# Fitting a nanobody to the helix and strands of a DUF6566 protein

This site on a DUF6566 domain-containing protein from Oxalobacteraceae posed a problem of mixed chemistry. A helix carrying acidic, basic and aromatic side chains lay beside strands rich in valine and isoleucine, so a binder had to accommodate charged and nonpolar surfaces close together. All structures here were computed, and every effect on binding was judged from a model's assessment of the interface, not measured.

Target sequence: MSHTDLEQHHGYSVHGTGEKHDTGKWGGSFHIAQHGKPTISVSVVGTEFDSAEAAASHALQQGKRYIDHELAEARR

Starting nanobody: EVQLVESGGGLVQPGGSLRLSCAASGFLFEFNHLHWVRQAPGKGLEWIGRIKTDGSTNYAPSLKSLVTISRDNSKNTLYLQMNSLRAEDTATYYCVRERHSLTGDPRYHWGQGTTVTVSS

Predicted complex (target, then binder):
């Protein structure tokens, strides 16, 4: 099981994890936390990687993209 | 802007099948759960089911054998397949986005709906 370090992104703690698929390849999930709220965990489907580390790193970047979009939407 | 546009409704005979579509825009489709909900004329809202970001589904027990929900993230489209249609399936069918709330408030966005009429 592989994961990235936590990063702070616009006041949220975010990290990625890598999970092994039945194919022998790896997929990622991102995890977003804010103090006093449940962690949001989202599988990043449709993309597979040769290593857990690559999957986790890609998922972290997707979590940052998700935060950016959600904050932009909230400001409308 | 967030938009959900249902299509594929119309008149269908009892025993028939129908596939509804929901075209989505204005949000990261792949990172949101999606629901189908219907409302028969003069009745309350009835939840049909949900498809999660990982593709897993949950259905209302009474409809589980009759409907299938799917998604195509490459086309930003949600689908509802309905089989063995009966008059009681006459309703307006809504596509509903369930966002993961980062700002504290759960947020659901509804399409305008598409009307299915099952009549002989």
């Amino acid at each position: 099981m592989s994961h990235t370090d936590l990063e702070q992104h616009h006041g949220y703690s975010v990290h990625g994890t890598g999970e092994k698929h039945d194919t022998g390849k790896w997929g990622g999930s991102f995890h977003i936390a804010q103090h006093g709220k449940p962690t949001i965990s989202v599988s990043v489907v449709g993309t597979e990687f040769d290593s857990a580390e690559a999957a986790a790193s890609h998922a972290l970047q997707q979590g940052k993209r998700y935060i950016d979009h959600e904050l932009a939407e909230a400001r409308r | 802007e967030v938009q959900l546009v249902e299509s594929g409704g119309g008149l269908v005979q009892p025993g028939g099948s129908l596939r509804l579509s929901c075209a989505a825009s204005g949000f990261l489709f792949e990172f949101n759960h999606l629901h189908w909900v219907r409302q028969a004329p003069g009745k309350g809202l009835e939840w049909i089911g949900r498809i999660k970001t990982d593709g897993s589904t949950n259905y209302a027990p009474s409809l589980k054998s009759l409907v299938t929900i799917s998604r195509d993230n490459s086309k930003n489209t949600l689908y509802l397949q309905m089989n063995s249609l009966r008059a009681e399936d006459t309703a307006t069918y809504y596509c509903v986005r369930e966002r993961h709330s980062l700002t504290g408030d759960p947020r659901y966005h509804w399409g305008q709906g598409t009307t299915v009429t099952v009549s002989s």

Numbering runs sequentially along each chain and follows no antibody scheme. Every replacement was in the nanobody, and each mutant was built on and compared with the template, the best design up to that point.

## CDR3 and the target helix

S56T/R99N/H100F ranked better than the starting design and became the template. In CDR3, R99 had formed salt bridges with target E70 and E73, whereas N99 made a hydrogen bond to E70. H100 had rested against target I40, and F100 extended that contact to V42 and Y66. Position 56 in CDR2 made no lasting contact in either form. Wider nonpolar coverage plausibly helped, but the replacements were not tested separately.

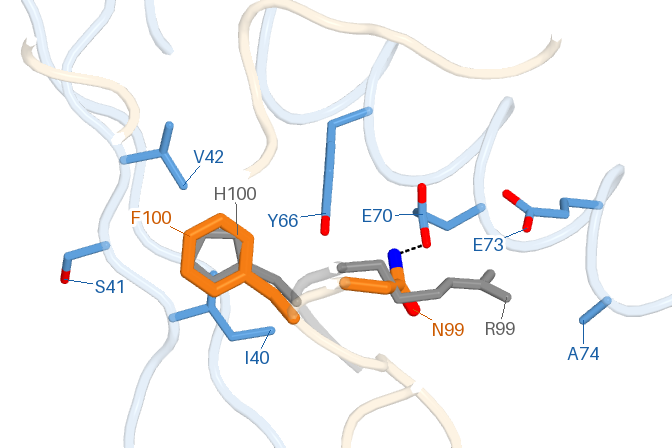
H100F and R99N near target I40, V42, Y66, E70 and E73, with old side chains in gray, new ones in orange and target residues in blue. Here and below, any dashes link polar atoms that lie close in one sampled model; the text follows the consensus of the predictions, so the two can differ.

With N99Y, predicted binding was far weaker. The asparagine's hydrogen bond to target E70 gave way to a complex that could not be modelled reliably. The ring may have been a poor fit where a compact amide had sat.

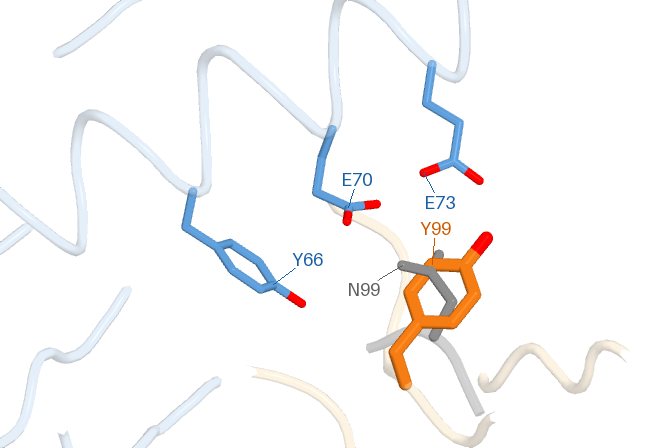
N99Y beside target Y66, E70 and E73.

R97K/F100W/D105Y was expected to reduce affinity sharply. In the template, R97 paired with target E70 and E73, F100 covered target I40, V42 and Y66, and D105 had no consistent partner. The mutant had no dependable placement, so lysine's shorter reach and tryptophan's bulk remained only candidate causes.

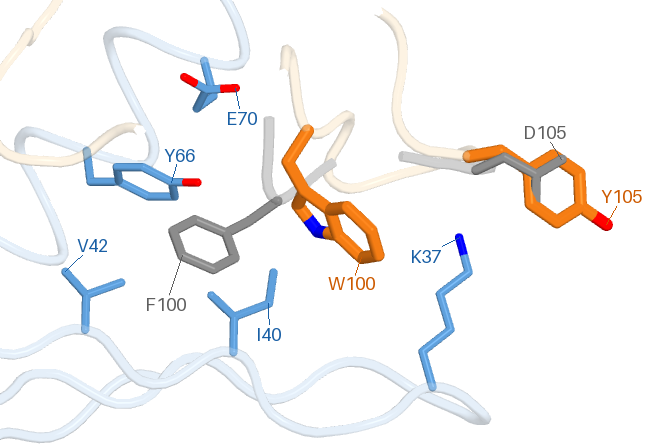
F100W and D105Y with target K37, I40, V42, Y66 and E70.

T103S was predicted to be tolerated, ranking about level with the template, and was not carried forward. T103 had only grazed target Y12 and K37. The backbone of S103 formed a hydrogen bond to K37 while binder F100 lost its packing on target Y66, changes that may have offset each other.

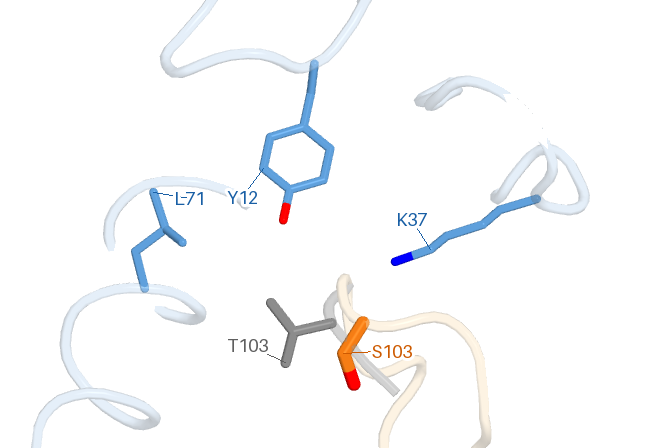
T103S near target Y12, K37 and L71.

## CDR1 across the helix and strands

L28D/F31W/N99S ranked far worse. L28 had lain along target R65, Y66 and H69, F31 had nestled among target F30, V42, V44, Q62 and Y66, and N99 had bonded to target E70. No convincing complex emerged. A charge at a packing position or an oversized ring could have been responsible, as could the loss of the amide.

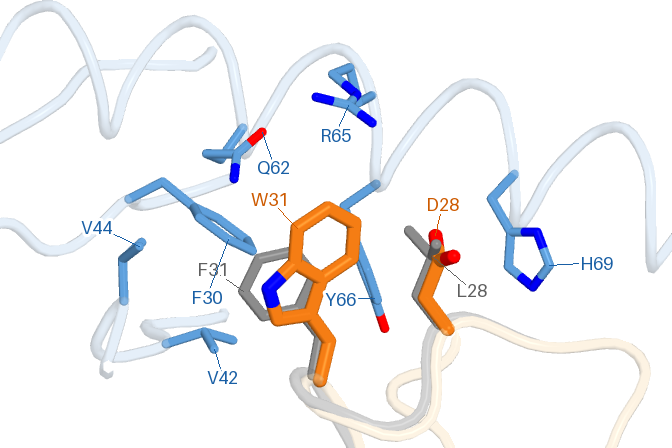
F31W and L28D with target F30, V42, V44, R65, Y66 and H69.

Predicted affinity was far lower for L28V alone. The binding geometry became uncertain, leaving no new contacts to inspect. Since valine is also nonpolar, the result suggested that leucine's length and shape mattered for lying against target R65, Y66 and H69.

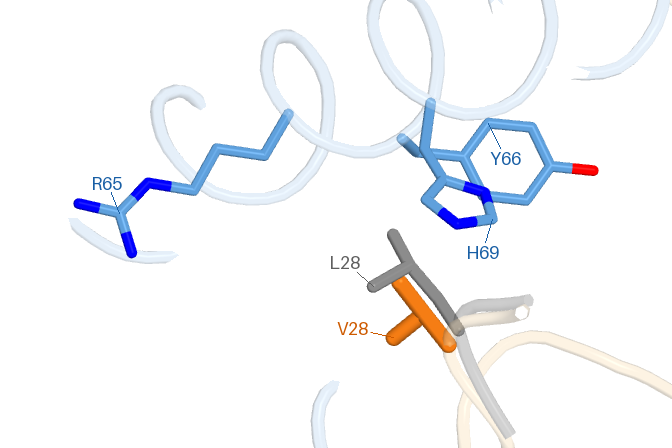
L28V beside target R65, Y66 and H69.

F31L/T53S/N99R was predicted to be highly damaging. L31 kept target F30, V42 and Y66 but no longer reached V44 or Q62, and S53 only brushed target V42, where T53 had packed. Binder L102 lost target I32, while T103 gained target A74. R99 restored the salt bridges to target E70 and E73, which apparently did not compensate for the thinner packing.

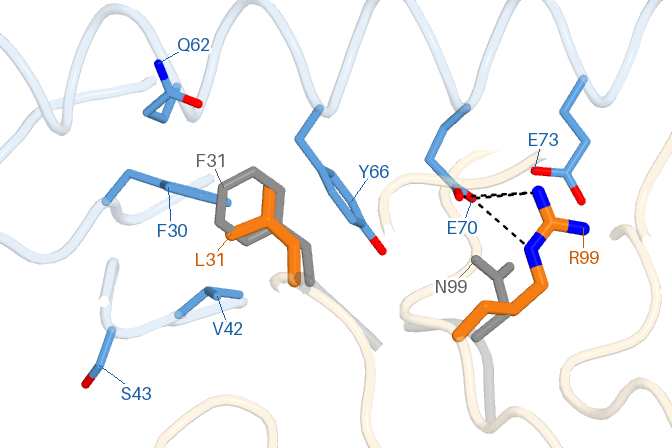
F31L and N99R with target F30, V42, Q62, Y66, E70 and E73.

## The CDR3 tip and CDR1 flank

For E30A/S101N/L102F, predicted binding was much weaker. The replacements removed the salt bridge from E30 to target R65, altered the lightly engaged S101, and put a ring where L102 had fitted among target Y12, I32, Y66, I67 and E70. Without a trustworthy model of the complex, lost charge pairing could not be told apart from crowding.

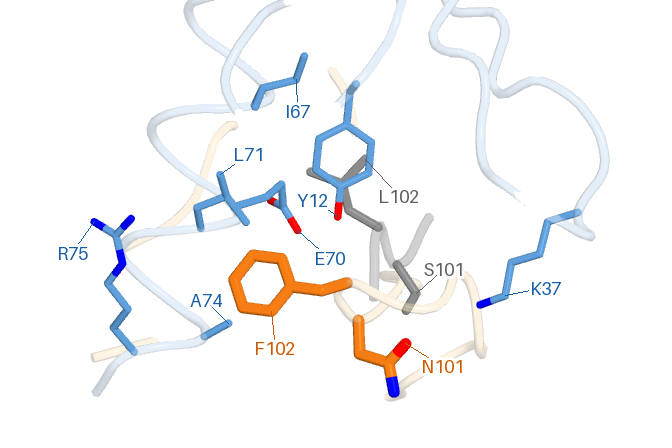
L102F and S101N, laid onto the template's pose, near target Y12, K37, I67, E70 and A74.

F100R/S101D/P106L ranked far below the template. R100 made a backbone hydrogen bond to target Y66 but lacked the phenylalanine's packing on I40, V42 and Y66, and binder T53 also slipped off V42. D101 skimmed target I40 and E70, possibly bringing like charges together. Position 106 had no stable contact before or after.

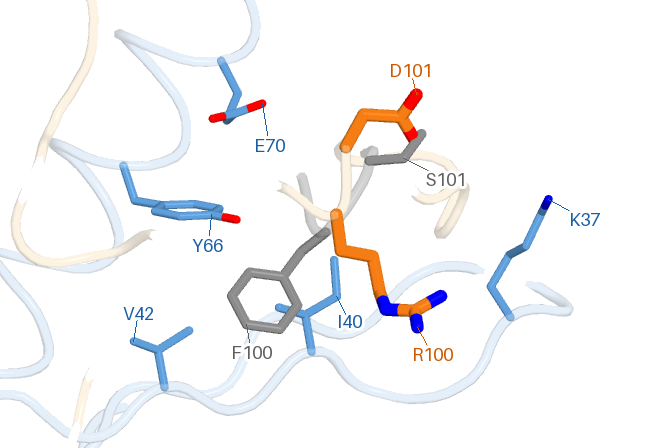
F100R and S101D with target K37, I40, V42, Y66 and E70.

F100P was expected to reduce affinity. Proline gave up target I40 and V42 and scarcely met Y66, while binder F31 lost target V44. This single replacement supported the inference that the phenyl ring supplied useful nonpolar contact, although proline could also have altered the loop's shape.

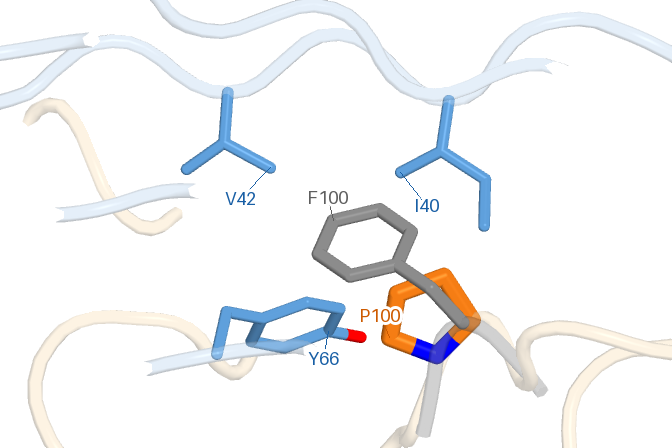
F100P beside target I40, V42 and Y66.

L28Q/E30K/T103M had far lower predicted affinity, and its position on the target was unresolved. Glutamine made the packing residue at 28 polar, and lysine reversed the charge that had paired with target R65, so either could have disrupted CDR1. An effect at 103, previously in slight contact with target Y12 and K37, could not be excluded.

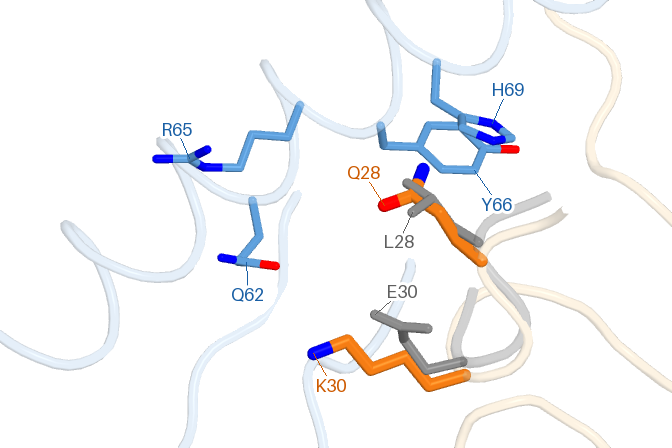
L28Q and E30K near target Q62, R65, Y66 and H69.

## Loop positions away from the target

K52R was expected to enhance affinity and was carried into the template. Neither side chain at this CDR2 position made steady contact with the target. Elsewhere, binder N99 gained packing against target E70, and the T103 backbone gained a hydrogen bond to target K37. The effect was presumably indirect, and the contacts did not reveal its origin.

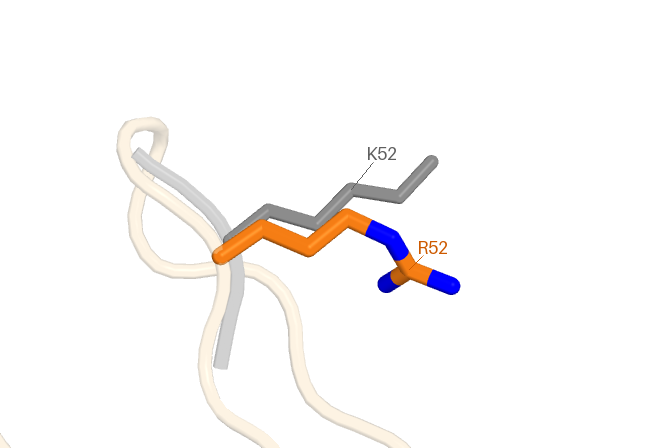
K52R, with no target residue close enough to be drawn.

L34M ranked worse than this new template. Neither residue engaged the target, yet binder N99 lost its packing on target E70 and F100 its packing on target Y66. The leucine may have helped support the loops from within the nanobody.

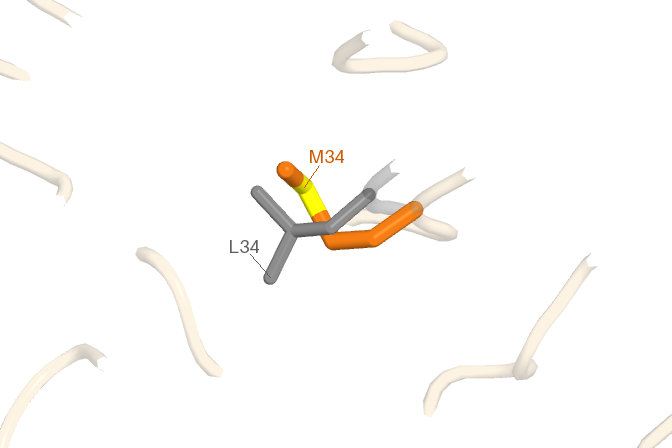
L34M, shown without target residues because none lay near enough.

## Around target Y66 and E70

E30K/N32D/F100L was predicted to be severely damaging. No reliable pose remained to compare with the template's salt bridge from E30 to target R65, the glancing contact of N32 with target Y66, or the packing of F100. Repulsion between K30 and R65 was plausible, but the charge reversal was not isolated.

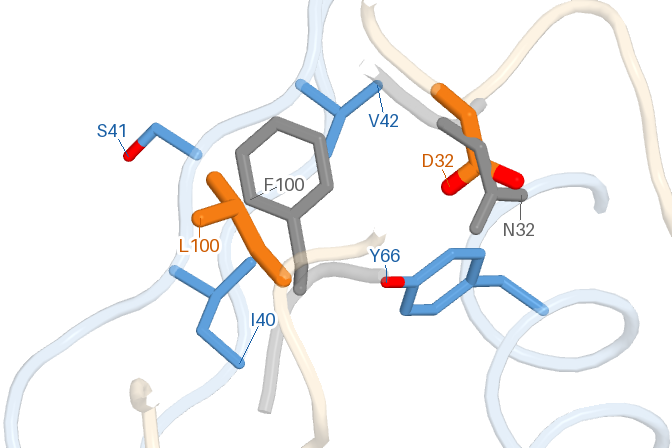
F100L and N32D with target I40, S41, V42 and Y66.

On its own, F100R made predicted binding far weaker. R100 kept the backbone hydrogen bond to target Y66 and added a bond to the backbone of target S41. It lost the packing on target I40, V42 and Y66, and binder N99 stopped packing on target E70. The added polar contact seemed a poor exchange for covering this nonpolar patch.

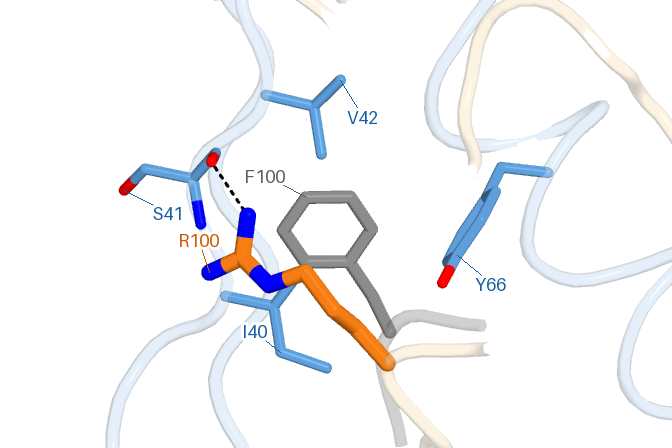
F100R beside target I40, S41, V42 and Y66.

N99W ranked far worse. W99 still formed a hydrogen bond to target E70 but no longer packed against it. Binder V2 lost target E73, L28 lost target Y66, and R97 lost its salt bridge to E70, although L102 gained target L71. Together with N99Y, this suggested that a large ring here disturbed the surrounding interface.

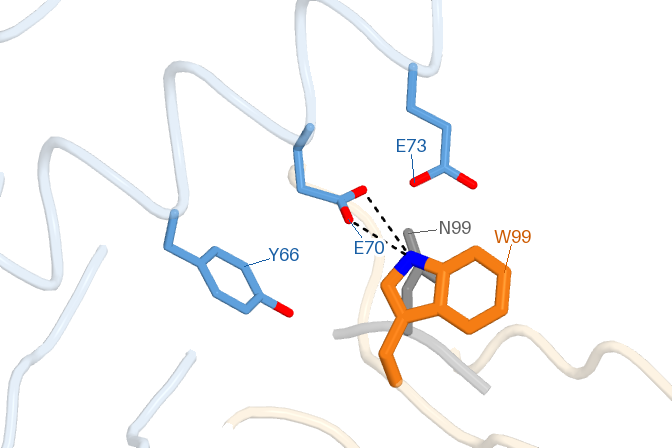
N99W near target Y66, E70 and E73.

Predicted affinity fell steeply with N32L. The asparagine had made only marginal contact with target Y66, and the mutant could not be placed with confidence. The contacts did not explain so large a loss, though the amide may have helped shape CDR1.

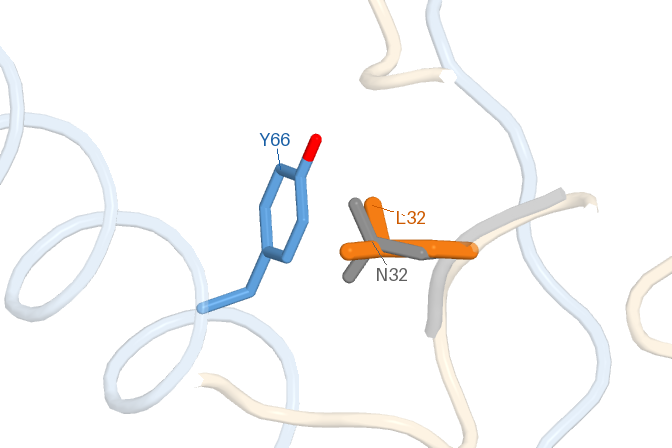
N32L beside target Y66.

S101W was predicted to be damaging. Serine had just touched target I40, whereas tryptophan packed on target A74 and the nanobody shifted. Binder V2, F31 and N99 lost their packing on target E73, V44 and E70, respectively. The new contact appeared to come at the expense of established ones.

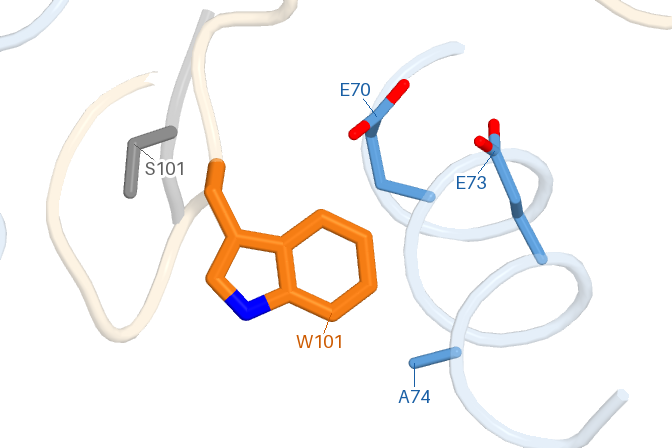
S101W with target E70, E73 and A74.

## CDR2 and the target strand

T53N was expected to enhance affinity greatly and became the template. In the preceding template, T53 had only brushed target V42 and V45, whereas N53 formed a hydrogen bond to the backbone of target S43. The longer amide side chain probably reached a main-chain partner that threonine could not. The gain came even though binder N99 lost its packing on target E70 and F100 lost target I40.

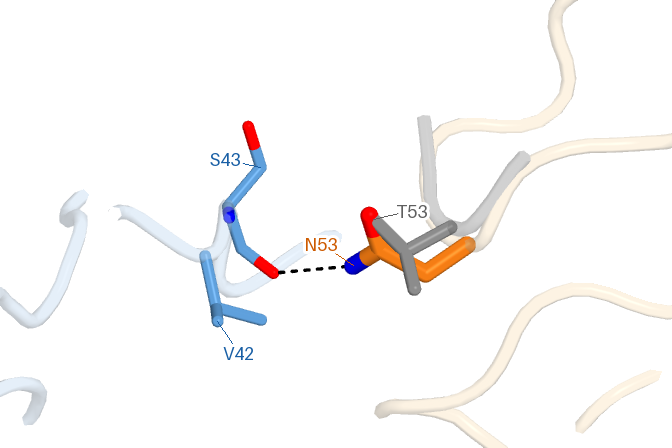
T53N beside target V42 and S43.

## The assembled interface

The best design carried K52R/T53N/S56T/R99N/H100F. It ranked far better than the starting nanobody, and its interface was predicted with confidence.

Final sequence: EVQLVESGGGLVQPGGSLRLSCAASGFLFEFNHLHWVRQAPGKGLEWIGRIRNDGTTNYAPSLKSLVTISRDNSKNTLYLQMNSLRAEDTATYYCVRENFSLTGDPRYHWGQGTTVTVSS

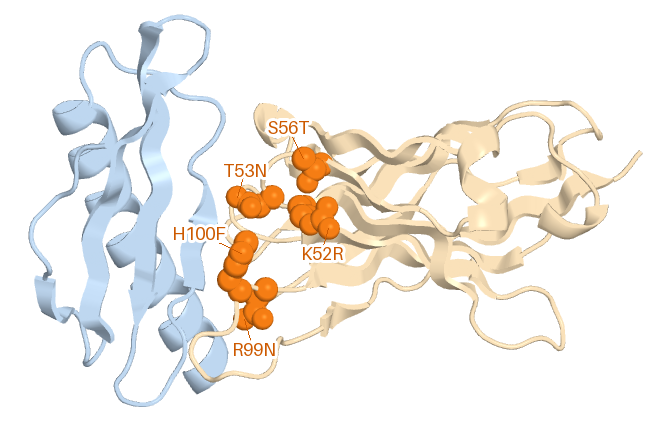
The whole final complex, with the target in pale blue, the binder in pale orange and side chains that differ from the start as orange spheres.

The predictions favored a nonpolar core built around target Y66 and V42. Binder F31 and F100 both packed on these residues, L28 lay along target R65, Y66 and H69, and L102 met target Y12, I32, Y66 and E70. Single replacements supported leucine at 28 and phenylalanine at 100, while the case for F31 and L102 rested on their contacts and on combined mutants.

Around that core, the predictions favored compact amides, with N53 bonding to the backbone of target S43 and N99 to target E70. The best design also matched charges, pairing binder E30 with target R65 and binder R97 and R107 with target E70 and E73. Binder V2 rested on E73, and the T103 backbone bonded to target K37. Binder N32, L34 and R52 were preferred over the alternatives tried, despite little or no direct contact.

The predictions argued against large aromatic side chains at 99, tryptophan at 101, arginine or proline at 100, and shortening L28 to valine. Removing or reversing the charge at 30 also looked risky, though it was tested only in combination. An added contact was generally not enough when it cost several others across the interface.